# Editing a nanobody against Immunity protein 26

The target is Immunity protein 26: MIDPADIRIGNYVWYYDYNMIEQAFQVEGIYNGYLYNTSLPQSKITLQKANPCILDLDLLRSFGFLAGDPAYQEDPDMYSLKYNRISSVHVKYSNHIFQPHTDSPIGLVPYGLPLVHVHQLQNWYHALTRDELEALY

The starting binder is a nanobody, numbered sequentially along its chain: EVQLVESGGGLVQAGGSLGLSCSASGLIFKLYKMGWYRQAPGKQREFVARISPDGSTDYADTVKGRFTISRDNAKNTVYLQMNSLKPEDTAVYYCSSRRYLGPLYWGQGTLVTVSS

All structures here are computed, and every verdict on binding comes from assessing their predicted interfaces rather than from measurement.

## Trial 1: Asp54Met

Asp54Met, in the binder's CDR2 loop, ranks worse than the starting design, which serves as the first reference. The edit exchanges a short, negatively charged side chain for a flexible hydrophobic one. Neither version settles into a reliable position on the target, so there are no contacts to explain the difference. Asp54 stays.

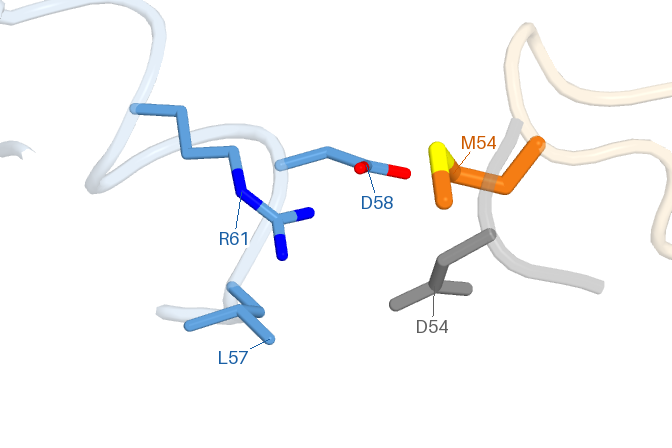
Asp54Met near target Leu57, Asp58 and Arg61, with the old side chain in gray, the new one in orange and target residues in blue. Only one of the repeated predictions is pictured each time, with dashes for its possible hydrogen bonds; a bond that most other predictions lack is treated as absent in the text.

## Trial 2: Leu31Asp

Leu31Asp, in CDR1, is predicted to be advantageous. The design with leucine has no dependable placement, and the new aspartate makes no consistent contact with the target, so no direct interaction accounts for the gain. A charged side chain may simply suit an exposed loop position better than a greasy one. This variant becomes the reference.

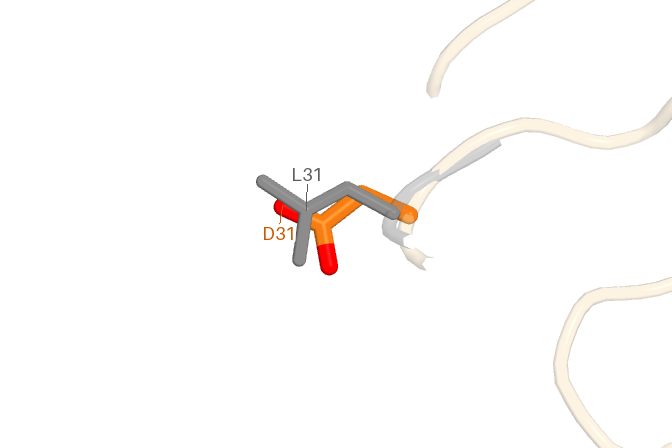
Leu31Asp, with no target residue near enough to be drawn.

## Trial 3: Gly102Ala

With Gly102Ala in CDR3, the modelled interaction gets much weaker. The binder's glycine only brushes target Tyr137, and with alanine the complex can no longer be placed with confidence. Adding a methyl group narrows the shapes a backbone can adopt, but so faint a contact does not reveal why the penalty is this large. The reference keeps Gly102.

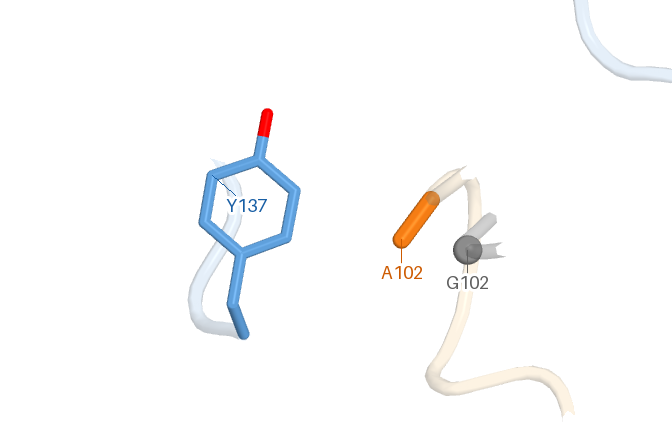
Gly102Ala beside target Tyr137.

## Trial 4: Tyr100Gly and Leu104Pro

The CDR3 edits Tyr100Gly and Leu104Pro together rank better than the reference. Binder Tyr100 lies against target Asp58, Ser62, Leu136 and Tyr137, whereas glycine only grazes Trp14, Asp58, Leu59 and Ser62. Binder Leu104 rests on target Ile21, while proline makes just light contact with Ile21 and Gln23. The binder's Arg99 also loses a hydrogen bond to the backbone of target Tyr137.

The gain in packing appears at an unedited residue: binder Leu101 now reaches target Ala24 and Phe63. Removing a bulky neighbour and stiffening the loop with proline may let the leucine sit deeper among these hydrophobic residues. Neither edit can be credited separately, and both are carried forward.

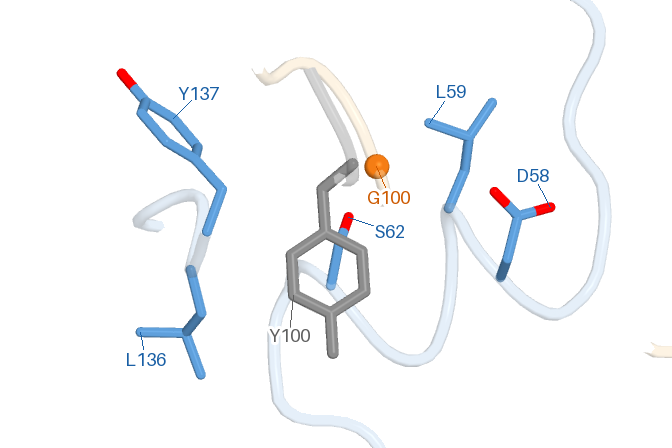
Tyr100Gly with target Asp58, Leu59, Ser62, Leu136 and Tyr137.

## Trial 5: Arg98Gly and Leu101Tyr

Combining Arg98Gly with Leu101Tyr in CDR3 is predicted to be severely damaging. In the reference, binder Arg98 leans on target Trp14 and hydrogen bonds to the backbone of Glu22. Binder Leu101 occupies a pocket formed by target Tyr12, Trp14, Ala24, Leu59 and Phe63.

The variant has no trustworthy binding arrangement. Glycine cannot replace the arginine's side-chain contacts, and tyrosine brings a hydroxyl group that may lack a partner in the pocket. Either change could be responsible, and both are discarded.

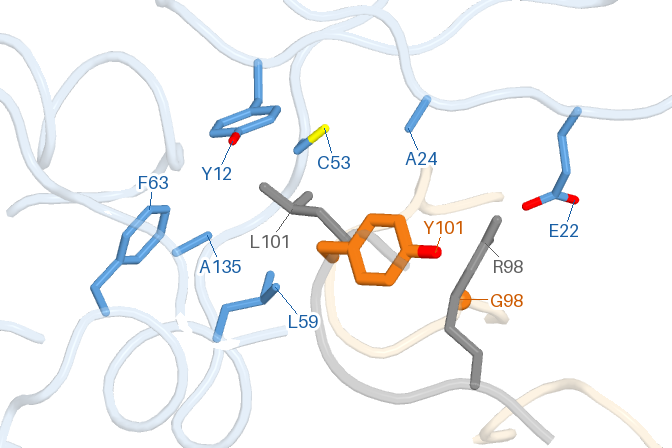
Leu101Tyr and Arg98Gly among target Tyr12, Glu22, Ala24, Cys53, Leu59, Phe63 and Ala135.

## Trial 6: Lys33Ser

Lys33Ser, in CDR1, is predicted to be tolerated, ranking about level with the reference. The binder's lysine forms salt bridges with target Asp56 and Asp58 and also lies against Asp58. Serine is short and uncharged, and keeps no regular contact with the target.

However, the nanobody docks differently in this variant. The even result therefore compares two arrangements, and does not show that the salt bridges are dispensable in the original one. Lys33 is retained.

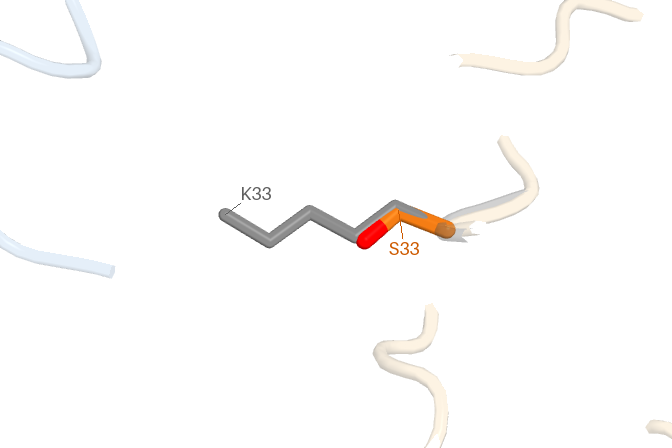
Lys33Ser, with the old binder laid onto the new pose and no target residue close enough to draw.

## Trial 7: Leu101Ser

Leu101Ser ranks far worse. The binder's leucine sits among target Tyr12, Trp14, Ala24, Leu59 and Phe63, and with serine the docking becomes uncertain. A small polar side chain would leave much of that hydrophobic surface uncovered. Because this edit stands alone, it suggests that the pocket is a major anchor for the complex. The reference is unchanged.

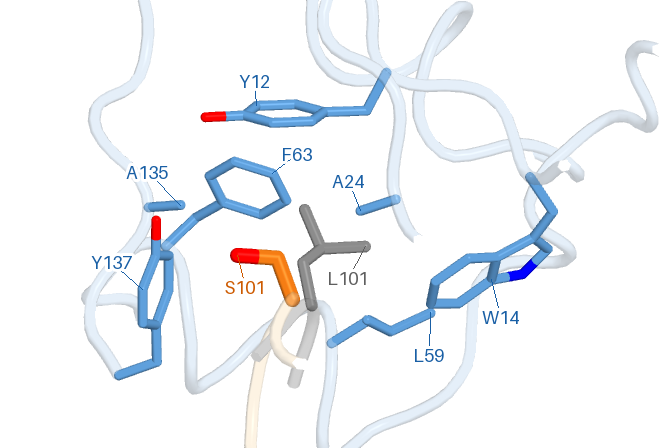
Leu101Ser laid onto the earlier design's pose, with target Tyr12, Trp14, Ala24, Leu59, Phe63, Ala135 and Tyr137.

## Trial 8: Leu101Lys

The modelled interaction becomes far weaker with Leu101Lys. The leucine's snug fit in the target pocket again gives way to an unresolved placement. Lysine has a long hydrocarbon stem, but it ends in a positive charge that is costly to bury without an acidic partner. Length alone is apparently not enough here, and Leu101 remains.

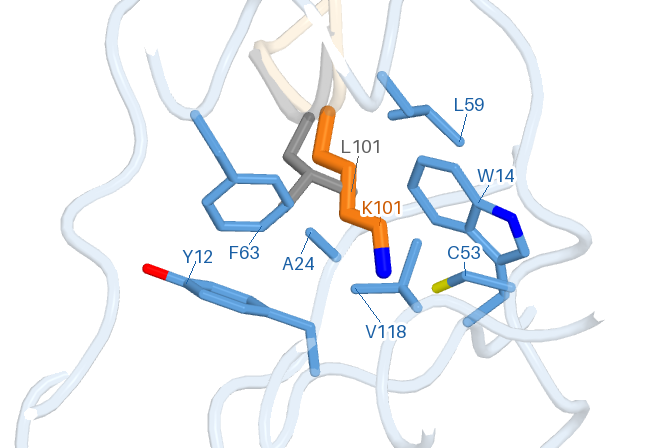
Leu101Lys laid onto the earlier design's pose, with target Tyr12, Trp14, Ala24, Cys53, Leu59, Phe63 and Val118.

## Trial 9: Leu101Trp and Gly102Lys

Leu101Trp and Gly102Lys, made together, are predicted to be advantageous. The binder's tryptophan keeps the leucine's contacts with target Tyr12, Trp14, Ala24, Leu59 and Phe63, and extends to Cys53 and Val118. It also hydrogen bonds to target Ser62, while its backbone bonds to that of Tyr137. Nearby, binder Arg99 settles against target Tyr137, and binder Pro104 against Ile21.

Lys102, like the glycine before it, only skims target Tyr137. The contacts point to tryptophan as the likelier source of the gain, since its broad ring can fill the pocket while offering a hydrogen bond donor, but the edits are not tested separately. The acceptance of lysine also shows that position 102 need not be glycine in this version of the loop, despite the earlier alanine result. Both edits enter the reference.

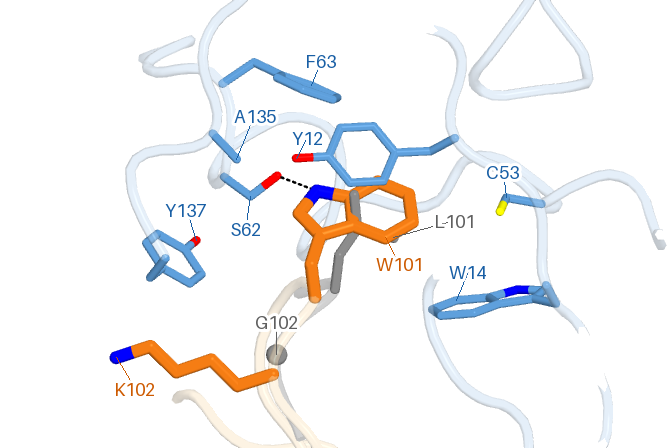
Leu101Trp and Gly102Lys with target Tyr12, Trp14, Cys53, Ser62, Phe63, Ala135 and Tyr137.

## Trial 10: Arg99Tyr

Arg99Tyr, in CDR3, is predicted to be highly damaging. The binder's arginine lies against target Tyr137, and the tyrosine variant finds no convincing position on the target. A rigid, neutral ring may be a poor substitute for a flexible, positively charged side chain next to this aromatic residue, though one lost contact hardly explains the size of the drop. Arg99 is kept.

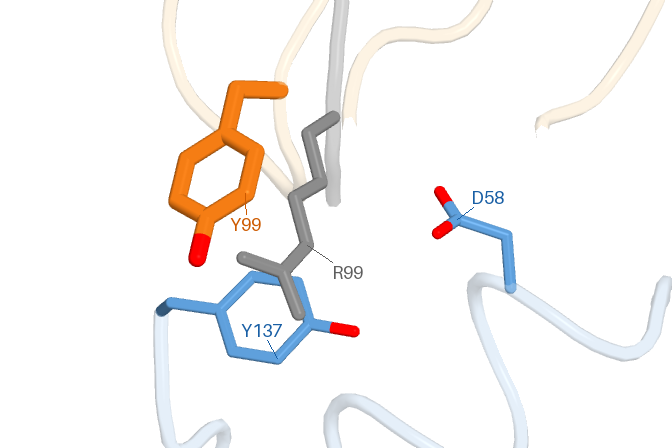
Arg99Tyr near target Asp58 and Tyr137.

## Trial 11: Asp31Ser and Arg99Lys

Asp31Ser in CDR1, paired with Arg99Lys in CDR3, ranks worse. The contacts hardly change: binder Ser31 grazes target Asp58 as the aspartate does, and binder Lys99 rests on target Tyr137 as the arginine does. Lysine preserves the charge but lacks arginine's flat guanidinium group, which can stack on aromatic rings. That could matter, as could the charge lost at position 31, but the contacts do not settle it. Neither edit is adopted.

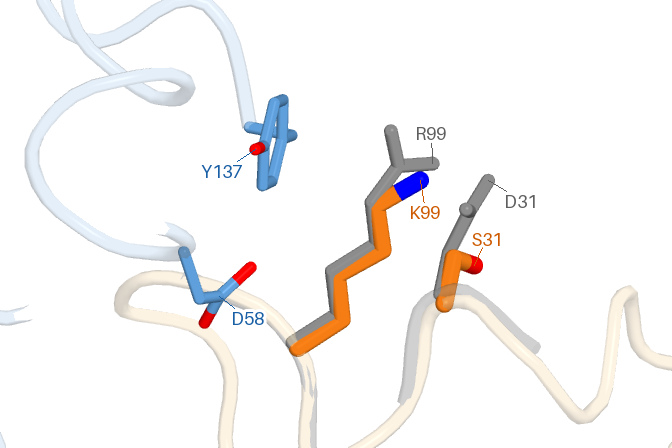
Arg99Lys and Asp31Ser with target Asp58 and Tyr137.

## Trial 12: Pro104Val

Pro104Val makes the modelled interaction weaker. The binder's proline sits firmly against target Ile21, whereas valine makes only glancing contact. Both are small and nonpolar, so the difference probably lies in shape: proline's ring restrains the backbone and may hold this part of CDR3 against the target. The reference retains Pro104.

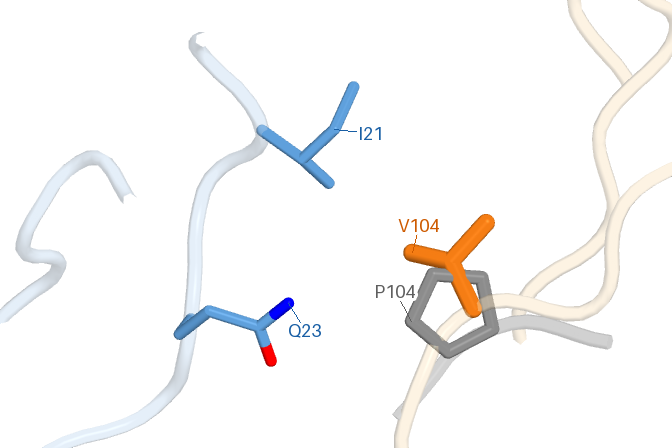
Pro104Val beside target Ile21 and Gln23.

## Trial 13: Lys33Arg and Arg98Tyr

A design carrying Lys33Arg and Arg98Tyr ranks far below the reference. Before the edits, binder Lys33 forms a salt bridge with target Asp56 and lies against Asp58, while binder Arg98 hydrogen bonds to the backbone of target Glu22. Afterwards, the complex has no well-defined arrangement.

Arginine at position 33 keeps the positive charge, though in a bulkier form. Tyrosine at position 98 changes both charge and shape, making it the more obvious suspect, but the pairing prevents a firm assignment. Both edits are dropped.

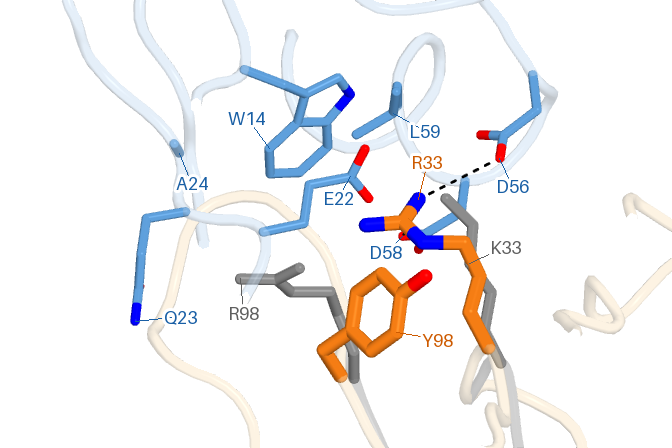
Lys33Arg and Arg98Tyr with target Trp14, Glu22, Gln23, Ala24, Asp56, Asp58 and Leu59.

## Trial 14: Arg99Asn and Gly100Thr

With Arg99Asn and Gly100Thr, the modelled interaction weakens sharply. In the reference, binder Arg99 contacts target Tyr137, and the backbone of binder Gly100 hydrogen bonds to target Asp58. The variant cannot be docked reliably. Asparagine may be too short to cover the tyrosine, and the branched threonine may crowd a backbone that runs close to the target. Their effects cannot be separated, and the reference stands.

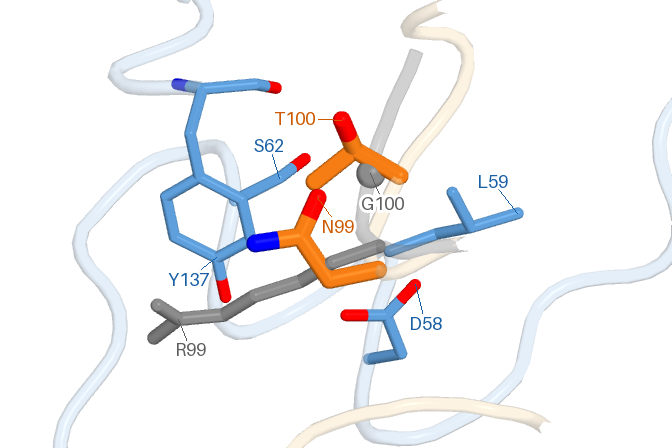
Gly100Thr and Arg99Asn laid onto the earlier design's pose, with target Asp58, Leu59, Ser62 and Tyr137.

## Trial 15: Arg98Asp and Trp101Asp

Arg98Asp together with Trp101Asp is predicted to be very damaging. Binder Arg98 supplies the hydrogen bond to the target's Glu22 backbone, and binder Trp101 fills the pocket while bonding to target Ser62 and Tyr137. With aspartate at both positions, no credible placement remains.

Aspartate's charged side chain cannot donate the hydrogen bond that arginine does, and it is small and polar where the pocket appears to favor nonpolar bulk. Either mismatch might be enough. Neither edit is carried forward.

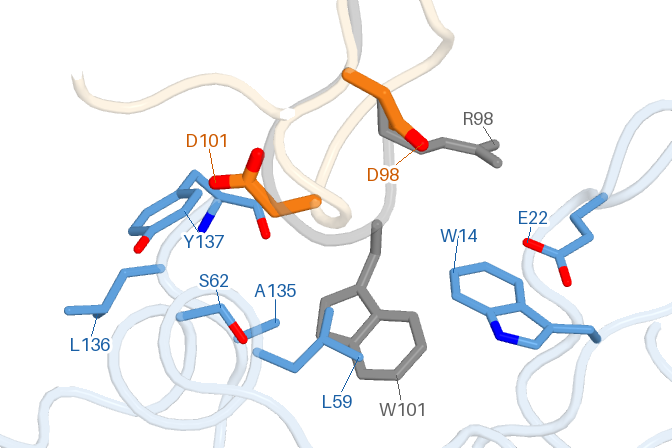
Trp101Asp and Arg98Asp laid onto the earlier design's pose, with target Trp14, Glu22, Leu59, Ser62, Ala135, Leu136 and Tyr137.

## Trial 16: Arg98Ile

On its own, Arg98Ile ranks worse. The arginine's hydrogen bond to the backbone of target Glu22 disappears, and isoleucine finds no lasting contact in its place. The effect spreads along CDR3: binder Trp101 loses its packing against target Trp14, and binder Pro104 loses its packing against Ile21.

This suggests that Arg98 helps position the whole loop, which fits the poorer ranking of every other variant that replaces it. Arginine stays.

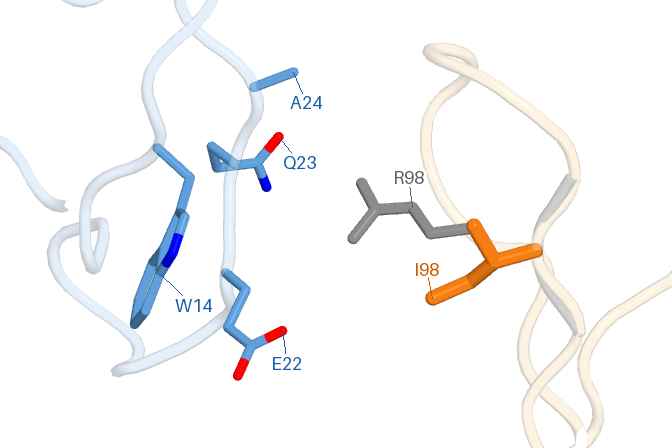
Arg98Ile near target Trp14, Glu22, Gln23 and Ala24.

## Trial 17: Pro53Ile

Pro53Ile, in CDR2, makes the modelled interaction stronger. The binder's proline has no persistent contact with the target, while isoleucine nestles against Leu57, Asp58 and Arg61 in a target helix. The neighbouring binder Asp54 now rests against target Tyr93 and hydrogen bonds to it.

Isoleucine's branched side chain suits the leucine and the hydrocarbon portions of the charged residues. Removing proline may also free the loop to bring Asp54 into place. The edit is kept.

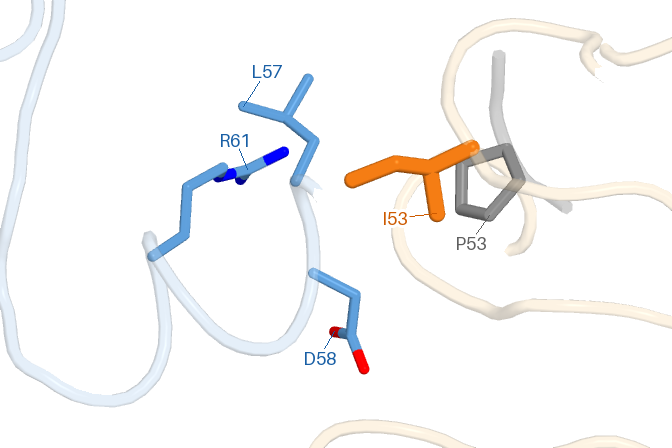
Pro53Ile with target Leu57, Asp58 and Arg61.

## The final design

The best design overall is the one from trial 17, which carries Leu31Asp, Pro53Ile, Tyr100Gly, Leu101Trp, Gly102Lys and Leu104Pro. It ranks far better than the starting nanobody, and its interface is predicted with confidence.

Its sequence is: EVQLVESGGGLVQAGGSLGLSCSASGLIFKDYKMGWYRQAPGKQREFVARISIDGSTDYADTVKGRFTISRDNAKNTVYLQMNSLKPEDTAVYYCSSRRGWKPPYWGQGTLVTVSS

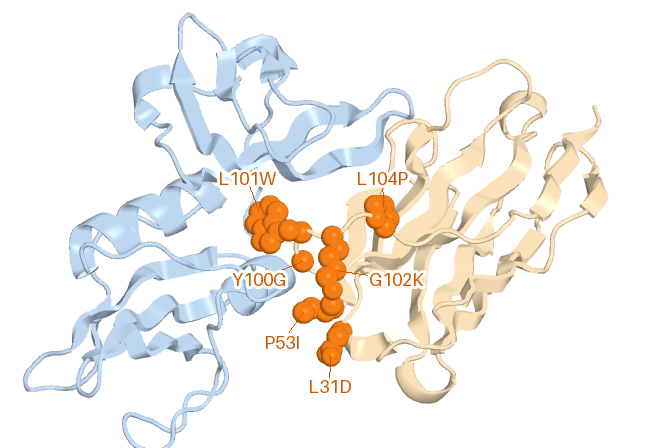
The whole final complex, with the target in pale blue, the binder in pale orange and the side chains that differ from the start as orange spheres.

## What this target wants from a binder

Above all, the predictions favor a large hydrophobic side chain at binder position 101. Tryptophan fills the pocket lined by target Tyr12, Trp14, Ala24, Cys53, Leu59, Phe63 and Val118, and adds hydrogen bonds to Ser62 and Tyr137. Leucine also fits, while serine and lysine are strongly disfavored.

The surrounding CDR3 residues appear to hold that anchor in place. The models prefer Arg98 for its bond to the target's Glu22 backbone and its contact with Trp14, Arg99 against target Tyr137, and Pro104 against target Ile21. Glycine at position 100 seems to let the backbone approach target Asp58, although it is never tested as a single edit. The needs of position 102 remain unclear.

CDR1 and CDR2 extend the modelled interface with complementary charges and nonpolar packing. Binder Lys33 pairs with target Asp56 and Asp58, although serine ranks similarly in another pose, and binder Asp31 forms a salt bridge with target Arg61 in the final model. A branched hydrophobic residue at binder position 53 covers target Leu57, Asp58 and Arg61, with binder Asp54 reaching Leu57 and Tyr93. In the binder's framework, Tyr37 and Trp106 meet target Ile21 and Gln44 meets Met20, but no trial probes these positions.

The predictions argue against placing a small polar or charged side chain in the pocket, replacing either arginine at positions 98 and 99, or exchanging Pro104 for valine. They favor filling the pocket, preserving the loop that presents the anchor, and adding contacts where a nearby loop leaves the target uncovered.